The target is a bacterial four-helix bundle protein, or possibly one domain of it.

Target sequence: MSESIIGKKSFEFAICIVNFYKRFSSEKKEFILSRQILRSGTSIGANVREALNAQSKMDFIHKLSISQKECDETIYWLELLFATDYISKEEFENLRNQASEILKIIRSIIITTKNKTHNS

Starting minibinder sequence: SLEEDFEVIDTLSAPTARHVLDIGRQYLGYDRLYNKTMRNISEGRISARNGLKLFVAMERKIAADGDDNPNFSDDEVAEYIEKYDLAGPDDD

Structure prediction before any mutation:
């Protein structure tokens, strides 16, 4: 597997999430919701990397499906933090747009690769 | 549905659509379809996004027909490009 756009974008997002976590938890003294987003936000890239190193098509699709769910969860946490005034609109849109872009790519890969799974 | 899948593909940038196409070729092994798709993109007949749509649509025909490594003619590819209105560049 050569260098991957989805691998790069999801790792860069994980860096953004870690940096967000460090600032947010320190400034707001909030450690429960921030740990939830840290886990889900960094798991996106972890599962993408596992998918890119998968040894079977079934494992590949499975790991990408997990990454898709983690994207959805991360967006949920961002929406919750925005709705409760923990983060600004600018912070929310910046992270949400990155997660959404990753989600679109993952969905497209699953769409493209899933259709041959019935011939074992 | 195919229409829903096309809506998702329409959200991609051109480099990303090419990346997804490369992944599809890698995991499905449809080298002949991939090569025809990429030639149509490189020659400017279809955009990268519409090339991915073409690949997905023809992949479903392969699955329905049970053919393991089909060799679509240029006429067959052109029929699908027309059927789904894929010709020309994308609107950015």
């Amino acid at each position: 597997m050569s260098e991957s756009i989805i691998g790069k974008k999801s790792f860069e997002f994980a860096i953004c999430i870690v940096n967000f976590y460090k600032r947010f938890s320190s400034e707001k003294k909030e450690f429960i919701l921030s740990r939830q987003i840290l886990r889900s936000g960094t798991s996106i890239g972890a599962n993408v990397r596992e998918a890119l190193n998968a040894q079977s098509k079934m494992d590949f699709i499975h790991k990408l499906s997990i990454s898709q769910k983690e994207c959805d969860e991360t967006i949920y946490w961002l929406e919750l933090l925005f709705a409760t005034d923990y983060i600004s609109k600018e912070e929310f849109e910046n992270l949400r747009n990155q997660a959404s872009e990753i989600l679109k790519i993952i969905r497209s890969i699953i769409i493209t690769t899933k259709n041959k799974t019935h011939n074992s | 549905s195919l229409e829903e899948d096309f809506e998702v593909i329409d959200t991609l940038s051109a480099p990303t659509a090419r990346h997804v196409l490369d992944i599809g070729r890698q995991y499905l092994g449809y080298d002949r379809l991939y090569n025809k798709t990429m030639r149509n993109i490189s020659e400017g007949r279809i955009s990268a996004r519409n090339g991915l749509k073409l690949f997905v649509a023809m992949e479903r025909k392969i699955a329905a027909d049970g053919d393991d490594n089909p060799n679509f003619s240029d006429d067959e590819v052109a029929e699908y490009i027309e059927k789904y209105d894929l010709a020309g560049p994308d609107d950015d």

All structures and outcomes here reflect how a computational model saw the interface, and none was measured in a lab.

The first variant was Glu59Met, in the binder's fourth helix, where the glutamate rested against target Asn115. In a word, the predicted effect was neutral. Methionine only grazed target Ile111, Thr112 and Lys114, so the greasier side chain apparently found nowhere to settle. The starting sequence remained the working design.

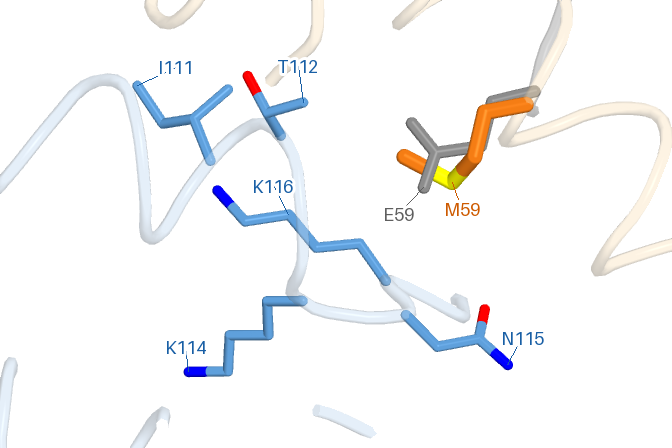
Glu59Met with target Ile111, Thr112, Lys114 and Asn115, showing the old side chain in gray, the new one in orange and target residues in blue. Here and below, any dashes link polar atoms that lie close in one sampled model; a bond that most other predictions lack is treated as absent in the text.

Val20His changed a residue in the binder's second helix that lay against target Ser108, Ile109 and Thr112. Predicted affinity went down sharply, and the edit was dropped. The variant could not be placed on the target with any certainty, so its contacts are unknown. A bulky, polar ring was probably a poor fit for a spot that had held a compact hydrophobic group.

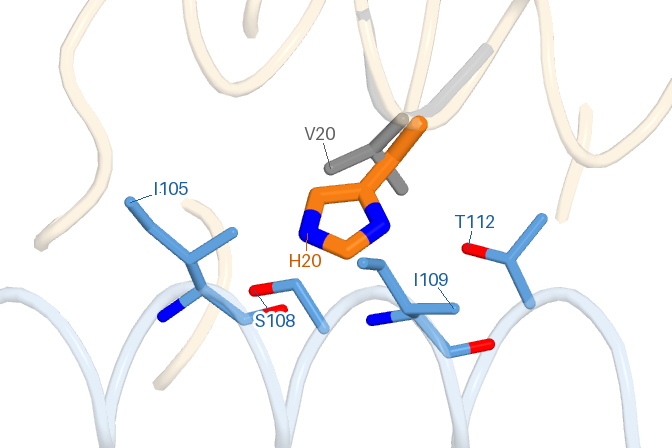
Val20His laid onto the earlier design's pose, with target Ile105, Ser108, Ile109 and Thr112.

Leu52Arg/Glu59Phe altered the binder's fourth helix, where Leu52 just reached target Thr112 and Glu59 met target Asn115. With this pair in the binder, expected affinity fell steeply, and neither edit was kept. Again no reliable binding arrangement emerged. The new charge or the rigid ring might have disturbed the helix or its fit, but their effects could not be separated.

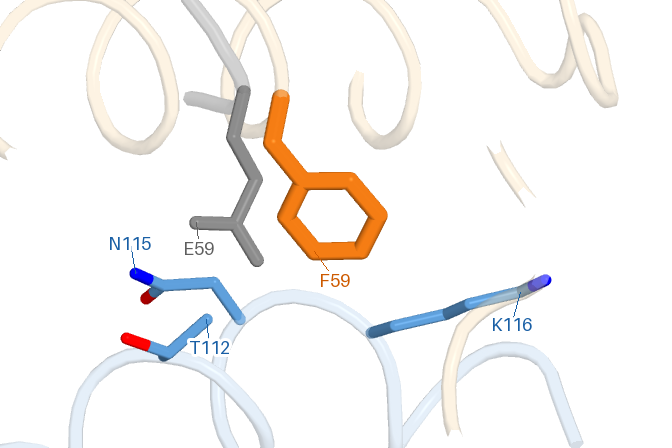
Glu59Phe with target Thr112, Asn115 and Lys116.

Val8Asn replaced a valine in the binder's first helix that leaned on target Ile111. The prediction came out worse, and valine stayed. Asparagine still touched Ile111 and added a hydrogen bond to target Ser108. That bond evidently did not pay for putting a polar amide, which is costly to strip of water, against a hydrophobic side chain.

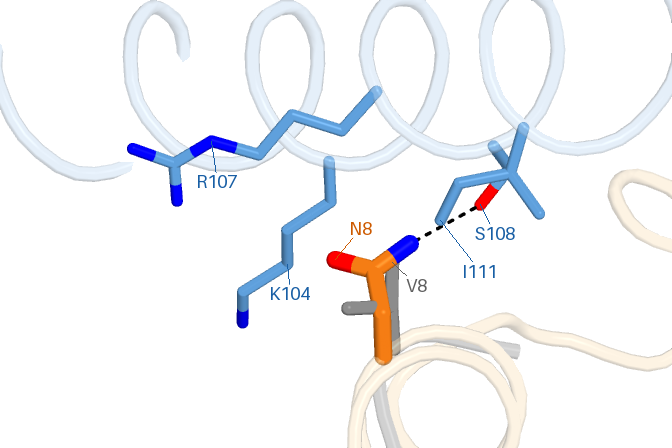
Val8Asn with target Lys104, Arg107, Ser108 and Ile111.

Tyr27Ile came in the binder's second helix, where tyrosine lay against target Phe60 and made a backbone hydrogen bond to target Lys57. Predicted affinity went up, and this variant became the working design. Isoleucine preserved both interactions and also nestled against Lys57 and target Thr113, although binder Val20 lost touch with target Thr112. The smaller, branched side chain probably fitted among these residues more closely than the flat ring had.

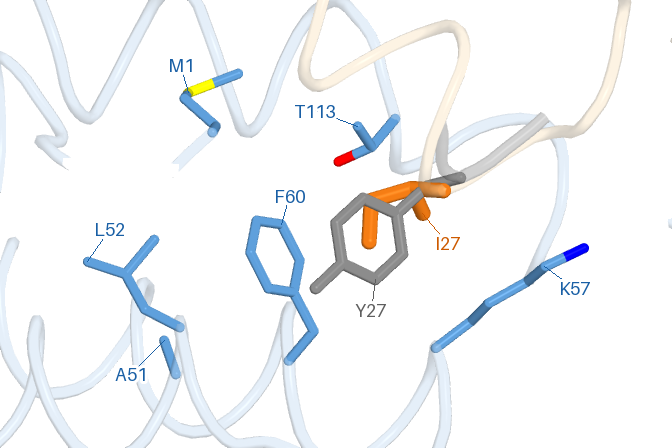
Tyr27Ile with target Lys57, Phe60 and Thr113 among the surrounding residues.

His19Val, also in the binder's second helix, removed a histidine that sat against target Ser4 and Ile5 and hydrogen-bonded to the backbone of target Ile6. With valine there, modelled affinity fell a long way, so histidine was retained. Valine reached only Ile5. Binder Gln26 and Ile27 picked up target Met1, while a salt bridge between binder Asp68 and target Lys116 disappeared. The likeliest cause was that a short hydrocarbon could supply neither the ring's reach nor its hydrogen bond.

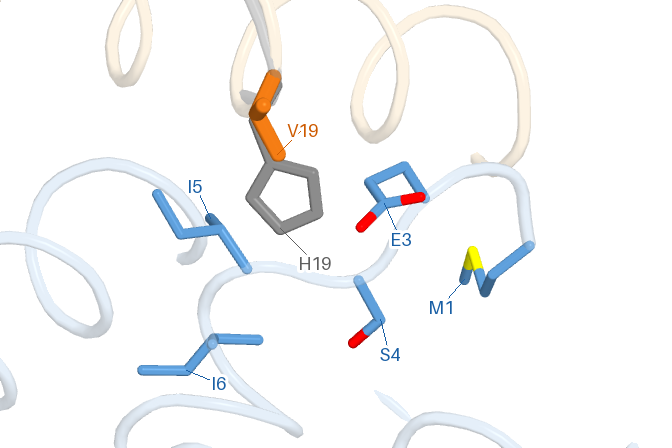
His19Val with target Met1, Glu3, Ser4, Ile5 and Ile6.

Leu28Lys changed a leucine late in the binder's second helix that contacted target Thr113 and Lys116. The computed result was much worse, and the edit was discarded. Lysine held on to Thr113 and hydrogen-bonded to target Asn115, but no longer lay against Lys116. That target lysine also lost its salt bridge to binder Asp68 and ended up near the positively charged binder Arg60. Extra positive charge was probably unwelcome beside this lysine-rich end of the target.

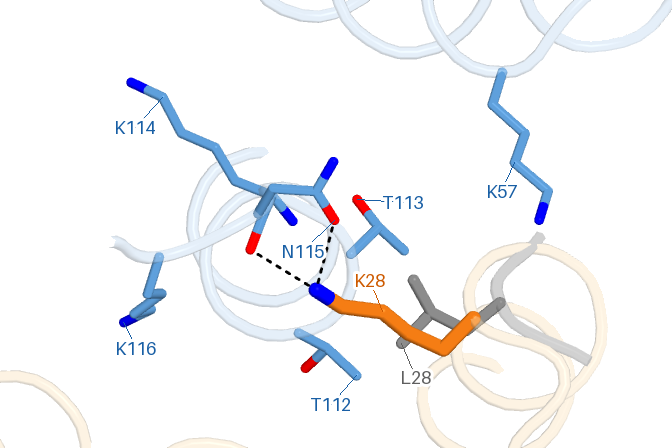
Leu28Lys with target Thr113, Lys114, Asn115 and Lys116.

Thr16Asn sat early in the binder's second helix, where threonine touched target Ile105. Predicted affinity rose, and the edit joined Tyr27Ile in the working design. Asparagine kept the Ile105 contact and formed a hydrogen bond to target Glu101, so its amide seems to have reached a polar partner without giving up any packing. The salt bridge from binder Asp68 to target Lys116 was lost here too, which suggests that its loss alone did not account for the earlier drops.

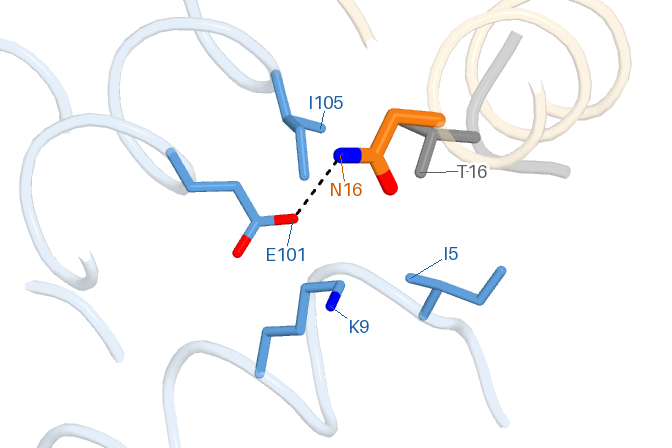
Thr16Asn with target Ile5, Lys9, Glu101 and Ile105.

Leu52Phe/Arg60Pro returned to the binder's fourth helix, where Leu52 brushed target Thr112 and Arg60 lay along target Asn115. With both edits in place, expected affinity fell heavily, and the pair was rejected. Phenylalanine contacted target Ser108 and Thr112, while proline hardly reached Asn115. Binder Val20 gained target Ile105, but binder Phe55 and Val56 both came away from Thr112. The larger ring could have displaced them, or proline could have distorted the helix, and neither edit was tested alone.

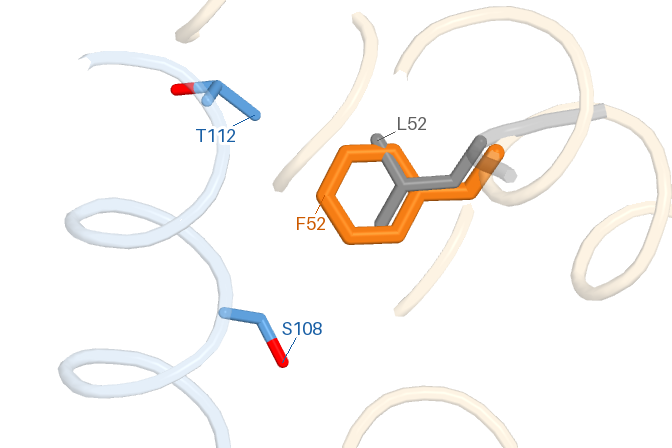
Leu52Phe with target Ser108 and Thr112.

Leu12Val/Val20Ala shortened two binder side chains. Leu12, in the loop after the first helix, spanned target Lys104, Ile105 and Ser108, and Val20 met target Ser108 and Ile109. The predicted outcome was far worse, and both original residues stayed. Val12 reached only Lys104, Ala20 kept the valine's partners, and binder Val56 lost target Thr112. Less hydrophobic surface was probably buried, though the loss could not be assigned to either edit.

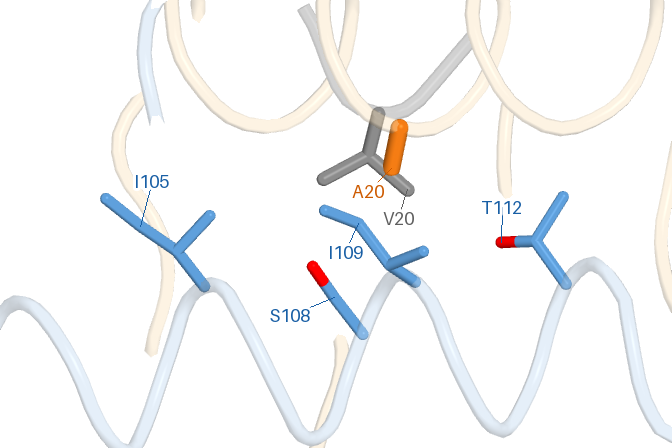
Val20Ala with target Ile105, Ser108, Ile109 and Thr112.

Ile23Met replaced a residue midway along the binder's second helix that pressed against target Phe60 and Ile109. Predicted affinity stayed about the same, and the working design kept isoleucine. Methionine met the same partners, suggesting that this hydrophobic patch could accept a different shape of nonpolar side chain.

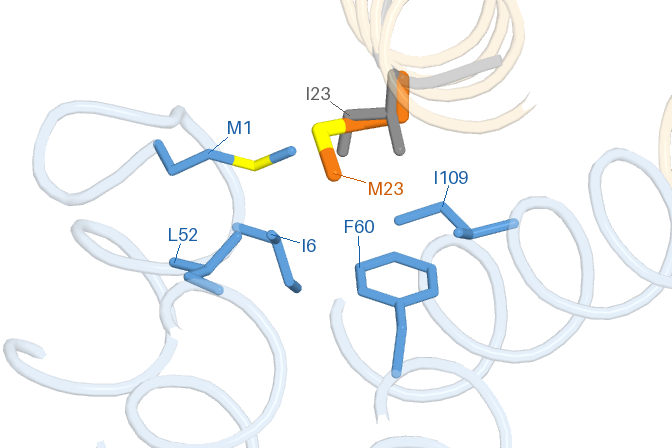
Ile23Met with target Phe60 and Ile109 among the surrounding residues.

Gln26Trp changed a glutamine in the binder's second helix that touched target Met1. With tryptophan in the binder, modelled affinity held roughly level, and the edit was not adopted. The ring lay against target Phe60 instead of Met1, apparently trading one contact for another with little net benefit.

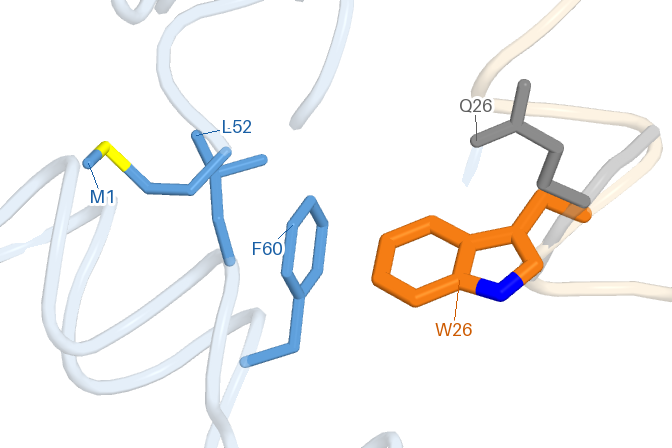
Gln26Trp with target Met1, Leu52 and Phe60.

Glu43Asp/Glu59Ser combined an edit in the binder's third helix, where Glu43 had no lasting contact with the target, with one at binder Glu59, next to target Asn115. The prediction was better, and both edits entered the working design. Asp43 also stayed clear of the target, and Ser59 only skimmed target Thr112 and Asn115. The gains lay nearby, as binder Leu28 settled against Asn115 and binder Tyr30 hydrogen-bonded to it. A small residue at position 59 may have made room for this, though the paired edits left the cause open.

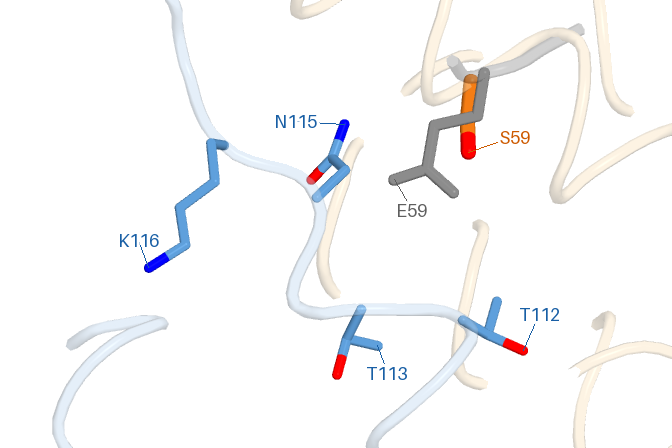
Glu59Ser with target Thr112, Thr113, Asn115 and Lys116.

Asp43Glu restored the original residue at binder position 43, where aspartate had made no consistent target contact. Predicted affinity was essentially unchanged, and Asp43 remained. Glutamate did not engage the target either. Because this variant retained Ser59, it pointed to Glu59Ser as the source of the preceding gain. Since the long methionine had made no difference at 59, small size probably mattered more than removal of the charge.

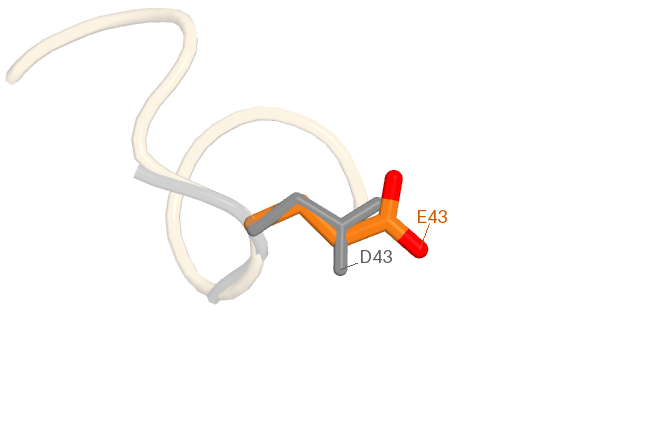
Asp43Glu, with no target residue close enough to be drawn.

Ile23Gln revisited the binder isoleucine that lay against target Phe60 and Ile109. With glutamine there, expected affinity fell, and the edit was set aside. Glutamine touched the same residues, binder Val20 gained target Ile105, and binder His19 lost target Ser4. The hydrogen bond to target Asn115 passed from binder Tyr30 to Ser59. As the similarly sized methionine had been tolerated, the likely problem was a polar amide on a hydrophobic patch.

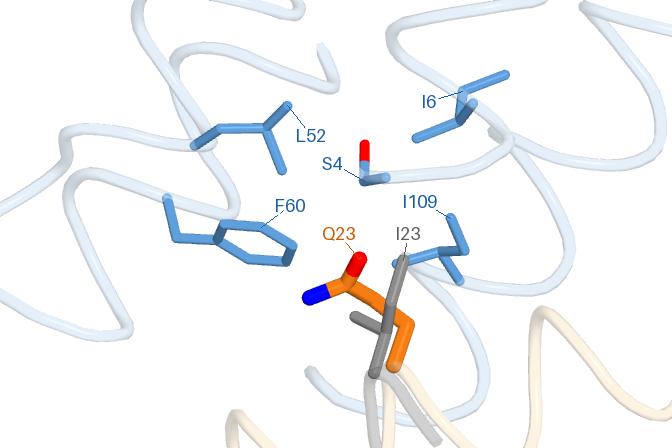
Ile23Gln with target Phe60 and Ile109 among the surrounding residues.

Leu12Phe enlarged the binder loop residue that covered target Lys104, Ile105 and Ser108. In short, the predicted result was much worse, and leucine stayed. Phenylalanine kept those partners, and binder Val20 and Val56 gained target Thr112 and Ile111 respectively, but binder His19 no longer lay against target Ile6. These contacts did not readily explain so large a drop. The ring may have shifted the binder away from its best fit.

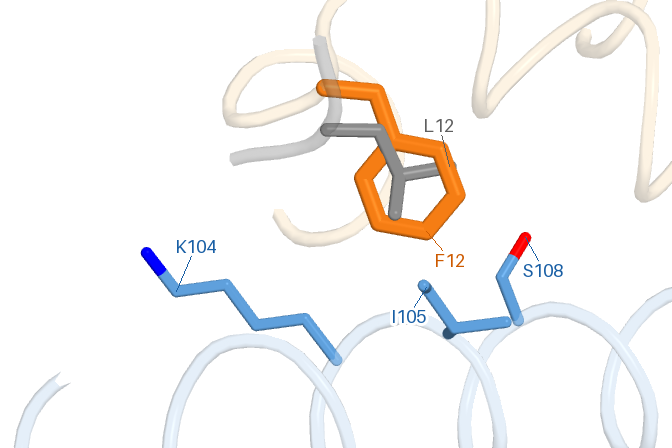
Leu12Phe with target Lys104, Ile105 and Ser108.

The best design overall carried Thr16Asn/Tyr27Ile/Glu43Asp/Glu59Ser. It was predicted to bind far better than the starting design, and its interface was modelled with confidence.

Final sequence: SLEEDFEVIDTLSAPNARHVLDIGRQILGYDRLYNKTMRNISDGRISARNGLKLFVAMSRKIAADGDDNPNFSDDEVAEYIEKYDLAGPDDD

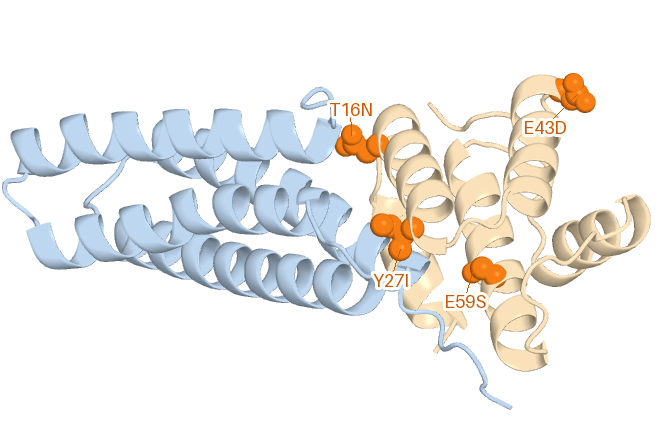
The whole final complex, with the target in pale blue, the binder in pale orange and side chains that differ from the start as orange spheres.

Taken together, the predictions favored closely fitting nonpolar side chains along the target helix running from Lys104 to Thr113, and around target Phe60. On the binder, that meant valine at 8 against target Ile111, leucine at 12 over target Ile105, valine at 20 against target Ser108 and Ile109, and isoleucine or methionine at 23 and isoleucine at 27 against target Phe60. Binder Leu28 covered target Thr113, while binder Phe55 and Val56, never edited, covered target Thr112.

Polar residues were favored around the edges. Binder Asn16 hydrogen-bonded to target Glu101, binder His19 to the backbone of target Ile6, binder Tyr30 to target Asn115, and binder Arg60 to the backbone of target Ile111. A small serine suited binder position 59, while the edits tried at 26 and 43 made little difference.

The predictions argued against polar side chains at binder positions 8, 20 and 23, phenylalanine at 12, valine at 19 and lysine at 28. Shrinking 12 and 20 together was also disfavored, as were both paired edits that put a larger residue at 52, one of which added a proline to the helix. A new hydrogen bond accompanied a predicted gain where it added to existing packing, but did not rescue variants that gave up a well-placed hydrophobic side chain.